# Fitting a minibinder to a bacterial pyrophosphokinase

The surface this binder covers is made of two helical stretches and their neighbouring loops, with hydrophobic side chains lying among polar and charged ones. It belongs to bacterial 2-amino-4-hydroxy-6-hydroxymethyldihydropteridine pyrophosphokinase, an enzyme of folate synthesis. All structures and binding effects here are inferred by computation, not observed in experiments.

Target sequence: MQVITVLSLGSNIGDRLNYLNLSKTAIYNLIGPIQFSSNIYETEPWGIDNQDSYLNQVISVLTILTPNELLENIHQIEKDFGRIREIHYGPRTIDIDILYYGKRIINNENLIIPHPHIQKRRFILVPLSEILPQMHHPLLKKTNQKLLDDVKDDGKVTKWQP

Starting binder, 90 residues: MSLDQILTDEQIRTFEIAGFLFFRNRLRQMGITFTADDFQKLIDKVMEEMLGGRKKITYKELLDVYTEVHKRLFGVEDASELLEHLEKFS

Predicted starting complex, target first:
Amino acid sequence: MQVITVLSLGSNIGDRLNYLNLSKTAIYNLIGPIQFSSNIYETEPWGIDNQDSYLNQVISVLTILTPNELLENIHQIEKDFGRIREIHYGPRTIDIDILYYGKRIINNENLIIPHPHIQKRRFILVPLSEILPQMHHPLLKKTNQKLLDDVKDDGKVTKWQP
Amino acid sequence: MSLDQILTDEQIRTFEIAGFLFFRNRLRQMGITFTADDFQKLIDKVMEEMLGGRKKITYKELLDVYTEVHKRLFGVEDASELLEHLEKFS
């Protein structure tokens, strides 16, 4: 049975644009066809550490994988990107987070869906609301657009132009 | 990208990820498991054989290495799909 899963992609080191595009190739190959892709946005990382800016993108993907299989394939993609010829970067060349898996609510030790920080992060909500403004968060019962309208994060999220 | 352009280490890494994804996906469709370690061993061997361990290589030299890897994995099959795939990331 096919389900729409929504993924957040991020890269903040090295060849960031190409790493986002390569991760979408790996996602297509291992997880399923991409239905929608947001624009790419440049953002600063949430938190206290001063790091290079992120390039962020949200995509929706049609998959037959279970939530656990999806997570396993995501970890494999992240591992593969970190393992190929480590020159100056650790295993965090690409970050892939599961935002939604259909309307499922999962909260266990290894997997929390919907992602717990969707409503708190402009860098998620801007691209998410671009492609899926009317989709409801299954726990919060608000559309992604409403979550964006309500977010308190004032972080700068700028459409990326190469 | 110019064929005689010398690639940076970052560009080489990007092409290595791209090549790995292409080869793994094609082999997976044939029922063959191909890991990142398998790829790294093969690409390092072919680079040593063809380029003698040089660190500065041109885009053409990189494409020639990947064409040879393609030949070793798939025989005399046309490498045009591989080359189109790599060009997307140049």
């Amino acid at each position: 049975m096919q389900v729409i899963t929504v993924l957040s992609l991020g890269s903040n080191i090295g060849d960031r644009l190409n790493y986002l595009n390569l991760s979408k190739t790996a996602i297509y190959n291992l997880i399923g066809p991409i239905q929608f892709s947001s624009n790419i946005y440049e953002t600063e990382p949430w938190g206290i550490d001063n790091q290079d800016s992120y390039l962020n993108q949200v995509i929706s993907v049609l998959t037959i994988l279970t939530p656990n299989e999806l997570l396993e394939n995501i970890h494999q993609i992240e591992k593969d990107f970190g393992r190929i010829r480590e020159i100056h970067y650790g295993p965090r060349t690409i970050d892939i987070d599961i935002l939604y898996y259909g309307k499922r609510i999962i909260n266990n030790e290894n997997l929390i869906i919907p992602h717990p920080h969707i409503q708190k992060r402009r860098f998620i909500l801007v691209p998410l609301s671009e492609i899926l403004p009317q989709m409801h968060h299954p726990l919060l019962k608000k559309t992604n657009q409403k979550l964006l309208d309500d977010v308190k994060d004032d972080g700068k999220v700028t459409k990326w132009q190469p | 990208m110019s064929l005689d352009q010398i690639l940076t280490d970052e560009q080489i890494r990007t092409f290595e990820i791209a090549g790995f994804l292409f080869f793994r996906n094609r082999l997976r469709q044939m029922g063959i498991t191909f890991t990142a370690d398998d790829f790294q061993k093969l690409i390092d061997k072919v680079m040593e054989e063809m380029l003698g361990g040089r660190k500065k290589i041109t885009y053409k030299e990189l494409l020639d290495v990947y064409t040879e890897v393609h030949k070793r994995l798939f025989g005399v099959e046309d490498a045009s799909e591989l080359l189109e795939h790599l060009e997307k990331f140049s």

The binder lays its first helix across the site, with further contacts from its second and fourth helices. Each variant is made from the best design so far and compared with it.

## Phe89→Gly

Binder Phe89, in the fourth helix, rests against target Asn18, Asn21 and Leu22, and its backbone hydrogen-bonds to Asn18. What happens when its side chain is removed?

Prediction: The variant scores below the starting design. Gly89 only grazes target Asn18 and Leu22, and the hydrogen bond is gone. Lost packing and a more flexible backbone probably both contribute.

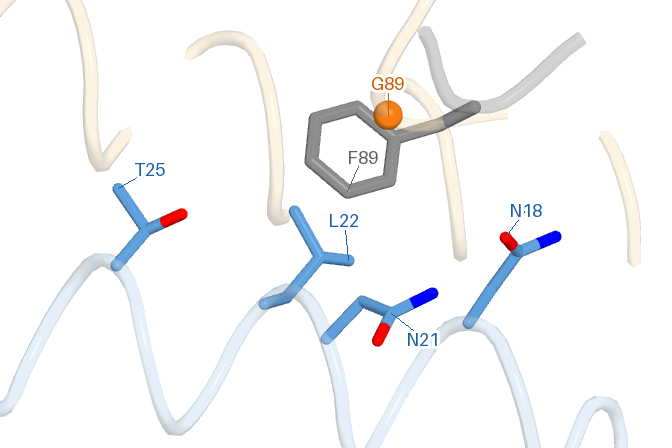
Phe89→Gly beside target Asn18, Asn21, Leu22 and Thr25, with the old side chain gray, the new residue orange and the target's residues blue. Here and below, any dashes link polar atoms that lie close in one sampled model; only those that persist from model to model count as bonds in the text.

## Ile12→Gln

Binder Ile12, in the first helix, hardly reaches target Arg85. How does a polar glutamine compare?

Prediction: The two score about level, so Ile12 stays. Gln12 lies against target Arg85 and hydrogen-bonds to it, but that bond may merely replace one with water.

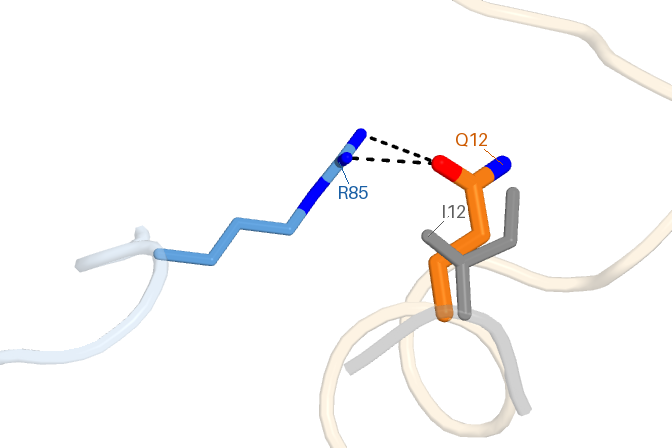
Ile12→Gln beside target Arg85.

## Arg24→Tyr and Phe89→Tyr

Binder Arg24, in the first helix, forms a salt bridge with target Asp80, while binder Phe89 covers target Asn18, Asn21 and Leu22. What does tyrosine do at both positions?

Prediction: The pair is inferior by the score. Tyr24 leans on target Leu30 and gives up the salt bridge. Tyr89 keeps the old contacts and adds a hydrogen bond to target Thr25. The lost charge pair is a plausible cause, though neither mutation is tested alone.

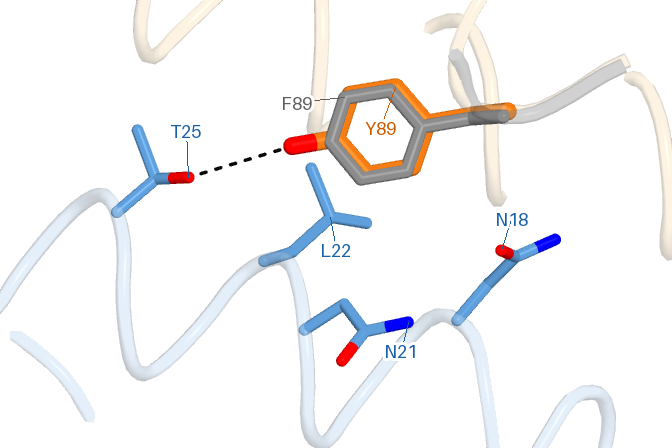
Phe89→Tyr beside target Asn18, Asn21, Leu22 and Thr25.

## Asp9→Ser

Binder Asp9, early in the first helix, has no lasting contact with the target. Does a small, uncharged serine change anything?

Prediction: The score is essentially unchanged, and Asp9 remains. Ser9 also finds no stable partner, which probably explains the indifference.

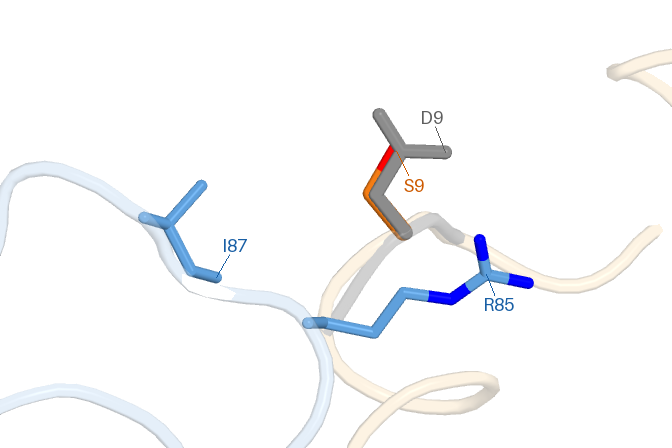
Asp9→Ser with target Arg85 and Ile87.

## Arg13→Lys

Binder Arg13, in the first helix, hydrogen-bonds to target Tyr19 and Thr93 and to the backbone of target Phe81, Ile84 and Arg85. How does lysine, with the same charge, fare here?

Prediction: It scores above the starting design and becomes the best design so far. Lys13 keeps the bonds to target Thr93 and the Phe81 and Ile84 backbone, and lies against Tyr19, Arg85 and Thr93. Binder Ile12 also settles onto target Arg85. Lysine's compact ammonium group may fit among the backbone carbonyls more easily than arginine's broad guanidinium.

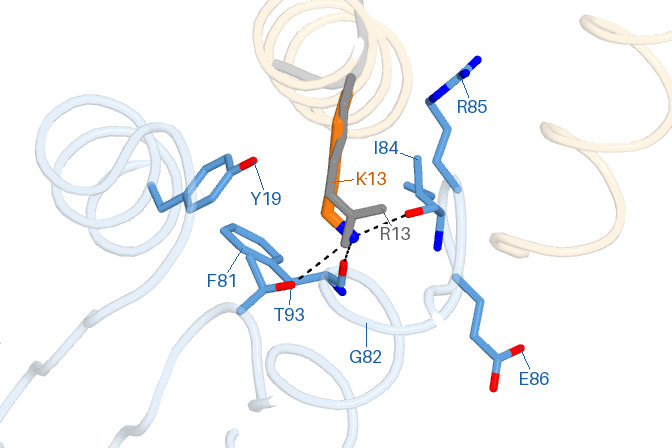
Arg13→Lys among target Tyr19, Phe81, Ile84, Arg85 and Thr93.

## Phe20→Leu and Leu21→Ala

In the first helix, binder Phe20 covers target Asp80 and Ile84, and binder Leu21 nestles among target Leu22, Thr25, Ala26 and Phe81. What follows when both become smaller?

Prediction: The variant scores far below the best design so far. The binder can no longer be placed reliably on the target, so its new contacts are unknown. The likely cause is a loss of hydrophobic bulk in the middle of the interface.

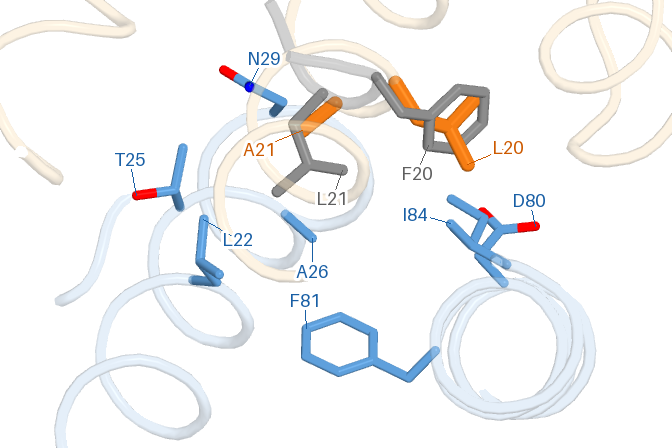
Phe20→Leu and Leu21→Ala with target Leu22, Thr25, Ala26, Asp80, Phe81 and Ile84.

## Phe20→Leu

Here binder Leu21 stays, and only the Phe20 ring over target Asp80 and Ile84 is replaced. How does this mutation fare alone?

Prediction: It is inferior by the score, though less severely than the pair. Leu20 touches the same residues, perhaps less fully than a flat ring. Binder Glu10 gains contact with target Asp15, but binder Lys13 loses its bond to the target Ile84 backbone and its packing against Thr93. The comparison suggests that Leu21→Ala adds damage in the paired variant.

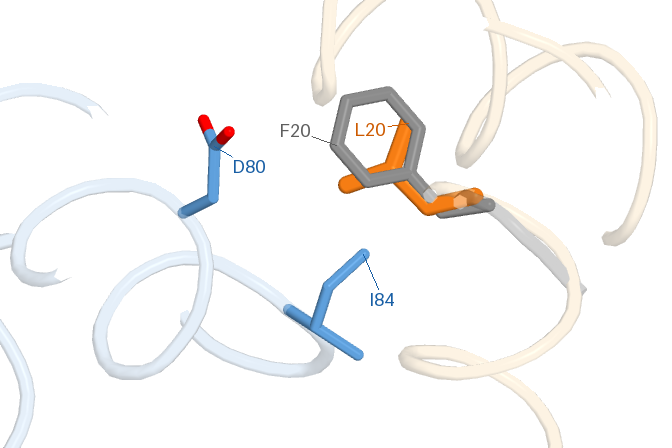
Phe20→Leu beside target Asp80 and Ile84.

## Thr14→Val and Gln40→Met

Binder Thr14, in the first helix, hydrogen-bonds to target Asp15 and touches Asn18. Binder Gln40, in the second, just brushes target Arg83, Ile84 and Arg85. What comes of making both nonpolar?

Prediction: The variant is superior by the score, and both mutations join Lys13 in the best design so far. Val14 fits against target Asp15, Asn18 and Tyr19, and Met40 against target Arg83 and Ile84. Binder Glu10 regains hydrogen bonds to target Tyr19 and the Asp15 backbone. Added packing seems to outweigh threonine's lost bond, but the credit cannot be divided between the mutations.

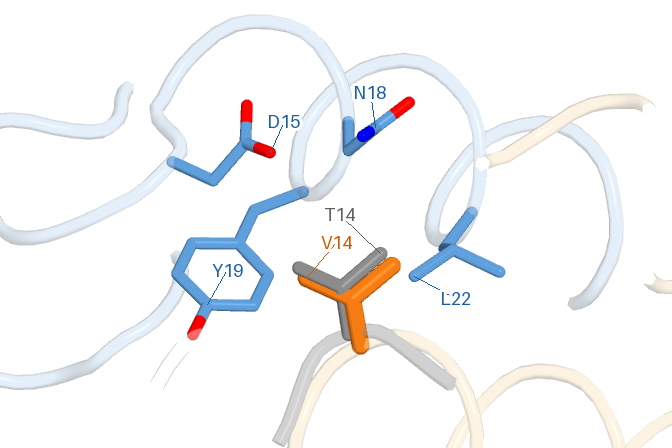
Thr14→Val beside target Asp15, Asn18, Tyr19 and Leu22.

## Phe89→Glu

Binder Phe89 still sits on target Asn18, Asn21 and Leu22. How does glutamate suit this partly polar patch?

Prediction: It scores far below the best design so far. Glu89 touches only target Leu22. Elsewhere, binder Glu10 loses its bond to target His88, and binder Lys13 its bond to the target Phe81 backbone. An unpaired charge beside leucine is probably costly and may shift the whole binder.

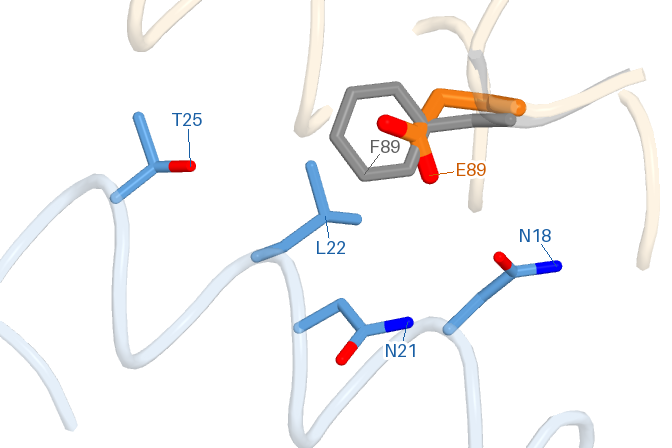
Phe89→Glu beside target Asn18, Asn21, Leu22 and Thr25.

## Ile12→Gln and Lys13→Phe

Binder Ile12 now rests on target Arg85, while binder Lys13 hydrogen-bonds to the backbone of target Phe81, Ile84 and Arg85. What do an amide and an aromatic ring do in their places?

Prediction: By the score, this variant is far inferior. Gln12 makes no stable contact. Phe13 lies against target Tyr19, Ile84, Arg85 and Thr93, but its ring cannot supply the backbone bonds, and binder Glu10 replaces binder Glu16 as the salt-bridge partner of target Arg85. Phe13 is the likelier culprit, since Ile12→Gln alone is neutral, although that test is in the starting design.

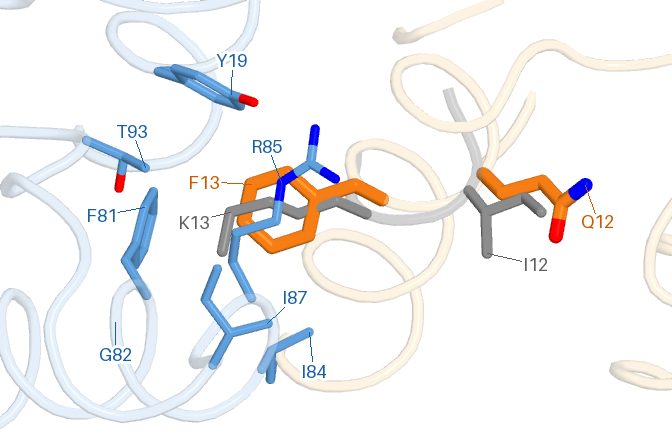
Ile12→Gln and Lys13→Phe among target Tyr19, Phe81, Ile84, Arg85 and Thr93.

## Val14→Ala and Glu16→Tyr

Binder Val14 contacts target Asp15, Asn18 and Tyr19, and binder Glu16, on the same helix, forms a salt bridge with target Arg85. What if the first shrinks and the second turns aromatic?

Prediction: The result scores far below the best design so far. Ala14 scarcely reaches the target, and Tyr16 lies on target Ile84 with no salt bridge. Binder Glu10 also loses its bonds to target Asp15 and His88. Poorer packing, the missing charge pair or both could be responsible.

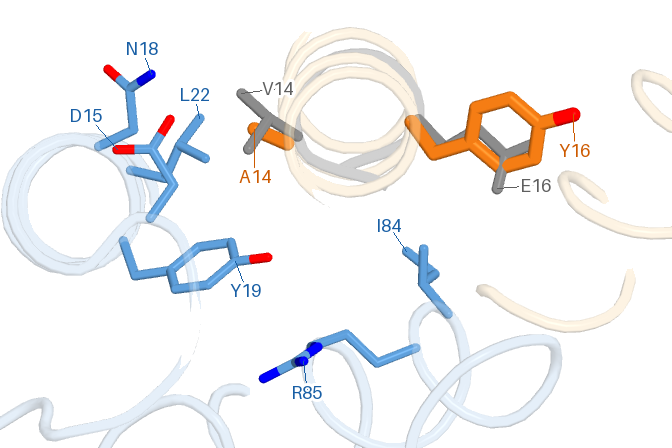
Val14→Ala and Glu16→Tyr with target Asp15, Asn18, Tyr19, Ile84 and Arg85.

## Lys13→Arg and Met40→Gln

Binder Lys13 bonds to the target backbone around Ile84, and binder Met40 covers target Arg83 and Ile84. How do the original residues perform now that Val14 is present?

Prediction: They score below the best design so far. Arg13 merely leans on target Arg85, without the backbone bonds, and Gln40 only skims target Ile84. This fits a preference for lysine at position 13, though it isolates neither mutation.

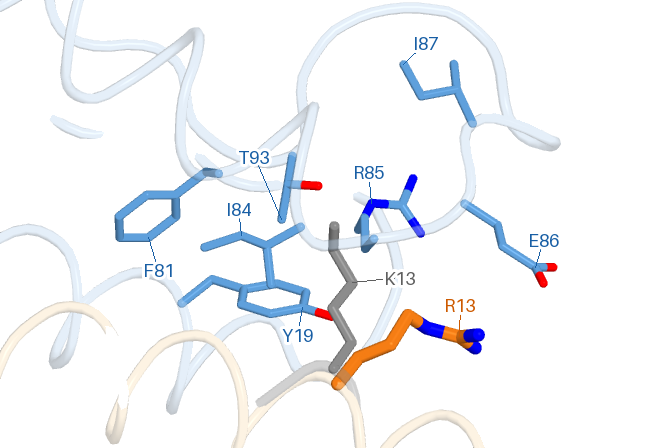
Lys13→Arg among target Tyr19, Phe81, Ile84, Arg85 and Thr93.

## Glu10→Gln and Val14→Thr

Binder Glu10, in the first helix, touches target Gly14 and hydrogen-bonds to Tyr19, His88 and the Asp15 backbone. Binder Val14 sits on target Asp15, Asn18 and Tyr19. What is the effect of keeping both shapes while changing their chemistry?

Prediction: The variant is inferior by the score. Gln10 retains only the contact with target Gly14, while Thr14 bonds to target Asp15 and touches Asn18 but leaves Tyr19. A neutral amide may accept hydrogen bonds less well than the carboxylate, and threonine may share the blame.

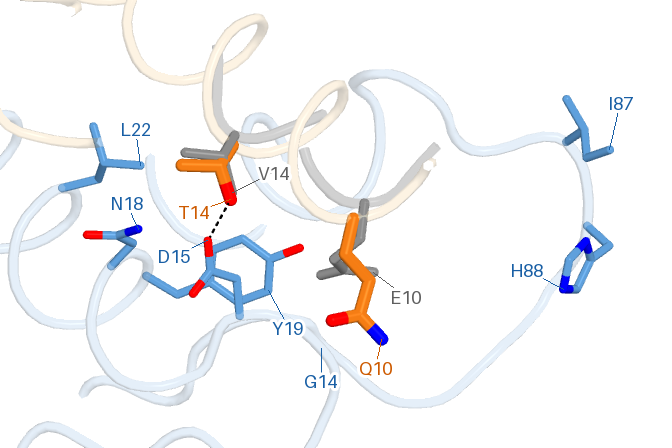
Glu10→Gln and Val14→Thr with target Gly14, Asp15, Asn18, Tyr19 and His88.

## Ile17→Leu and Met40→Lys

Binder Ile17, midway along the first helix, sits among target Tyr19, Leu22, Phe81 and Ile84, and binder Met40 lies on target Arg83 and Ile84. How do an isomer and a positive charge fare together?

Prediction: The pair scores below the best design so far. Leu17 keeps the same neighbours. Lys40 leaves target Arg83, stays on Ile84 and gains a salt bridge to Glu86. The contacts give no clear cause, though binder Glu10, Ile12 and Lys13 each lose some contact, which may reflect a small shift of the helix.

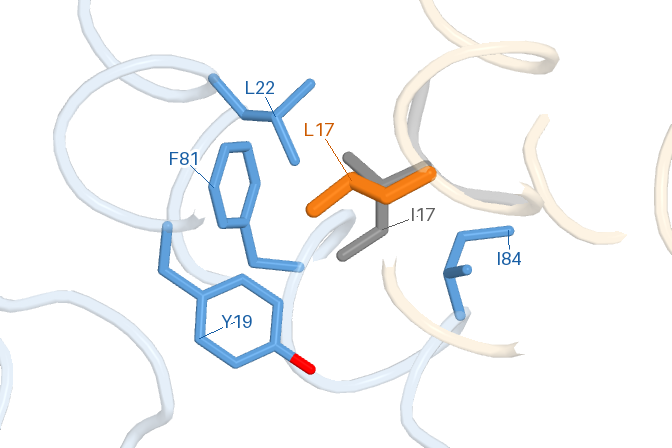
Ile17→Leu among target Tyr19, Leu22, Phe81 and Ile84.

## Glu10→Ala and Leu21→Phe

Binder Glu10 bonds to target Asp15, Tyr19 and His88, and binder Leu21 lies among target Leu22, Thr25, Ala26 and Phe81. What happens when one is trimmed and the other enlarged?

Prediction: The combination is far inferior by the score. Ala10 has no lasting hold on the target. Phe21 keeps target Leu22, Ala26 and Phe81 but trades Thr25 for Asp80, and binder Lys13 loses its bond to the target Ile84 backbone. The missing glutamate bonds, crowding by the ring or both may explain the drop.

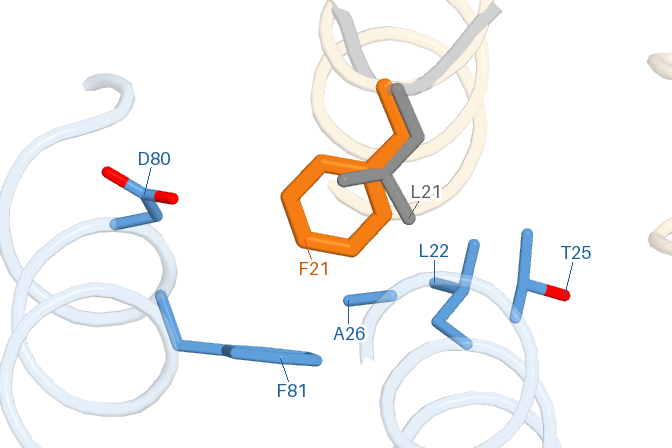
Leu21→Phe among target Leu22, Thr25, Ala26, Asp80 and Phe81.

## The final design

The best design overall carries Arg13→Lys, Thr14→Val and Gln40→Met. It scores far above the start, and its interface is predicted with confidence.

Final sequence: MSLDQILTDEQIKVFEIAGFLFFRNRLRQMGITFTADDFMKLIDKVMEEMLGGRKKITYKELLDVYTEVHKRLFGVEDASELLEHLEKFS

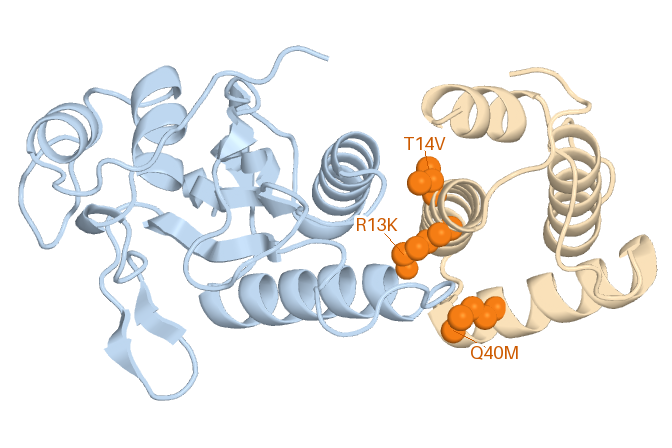
The whole final complex, with the target pale blue, the binder pale orange and the side chains of Lys13, Val14 and Met40 as orange spheres.

## What this target wants from a binder

The predictions favor a helix with a closely fitted hydrophobic face. Binder Ile17, Phe20 and Leu21 cover the patch around target Leu22, Phe81 and Ile84. Nonpolar Val14 and Met40, favored as a pair, extend that packing, and an aromatic ring at binder position 89 covers target Asn18, Asn21 and Leu22.

Around this core, the models favor well-placed charges. Lysine at binder position 13 bonds to the backbone of target Phe81, Ile84 and Arg85. Binder Glu10 reaches target Asp15, Tyr19 and His88, while binder Glu16 and Arg24 pair with target Arg85 and Asp80 respectively, although these three are tested only in double mutations. Binder positions 9 and 12 tolerate the polar replacements tried singly in the starting design, but both touch target Arg85 in the final one.

The predictions argue against shrinking the hydrophobic face, putting glycine or glutamate at position 89, or giving up the backbone bonds of Lys13. They also warn against judging a variant by one new hydrogen bond or salt bridge, since several variants gain one and score no higher.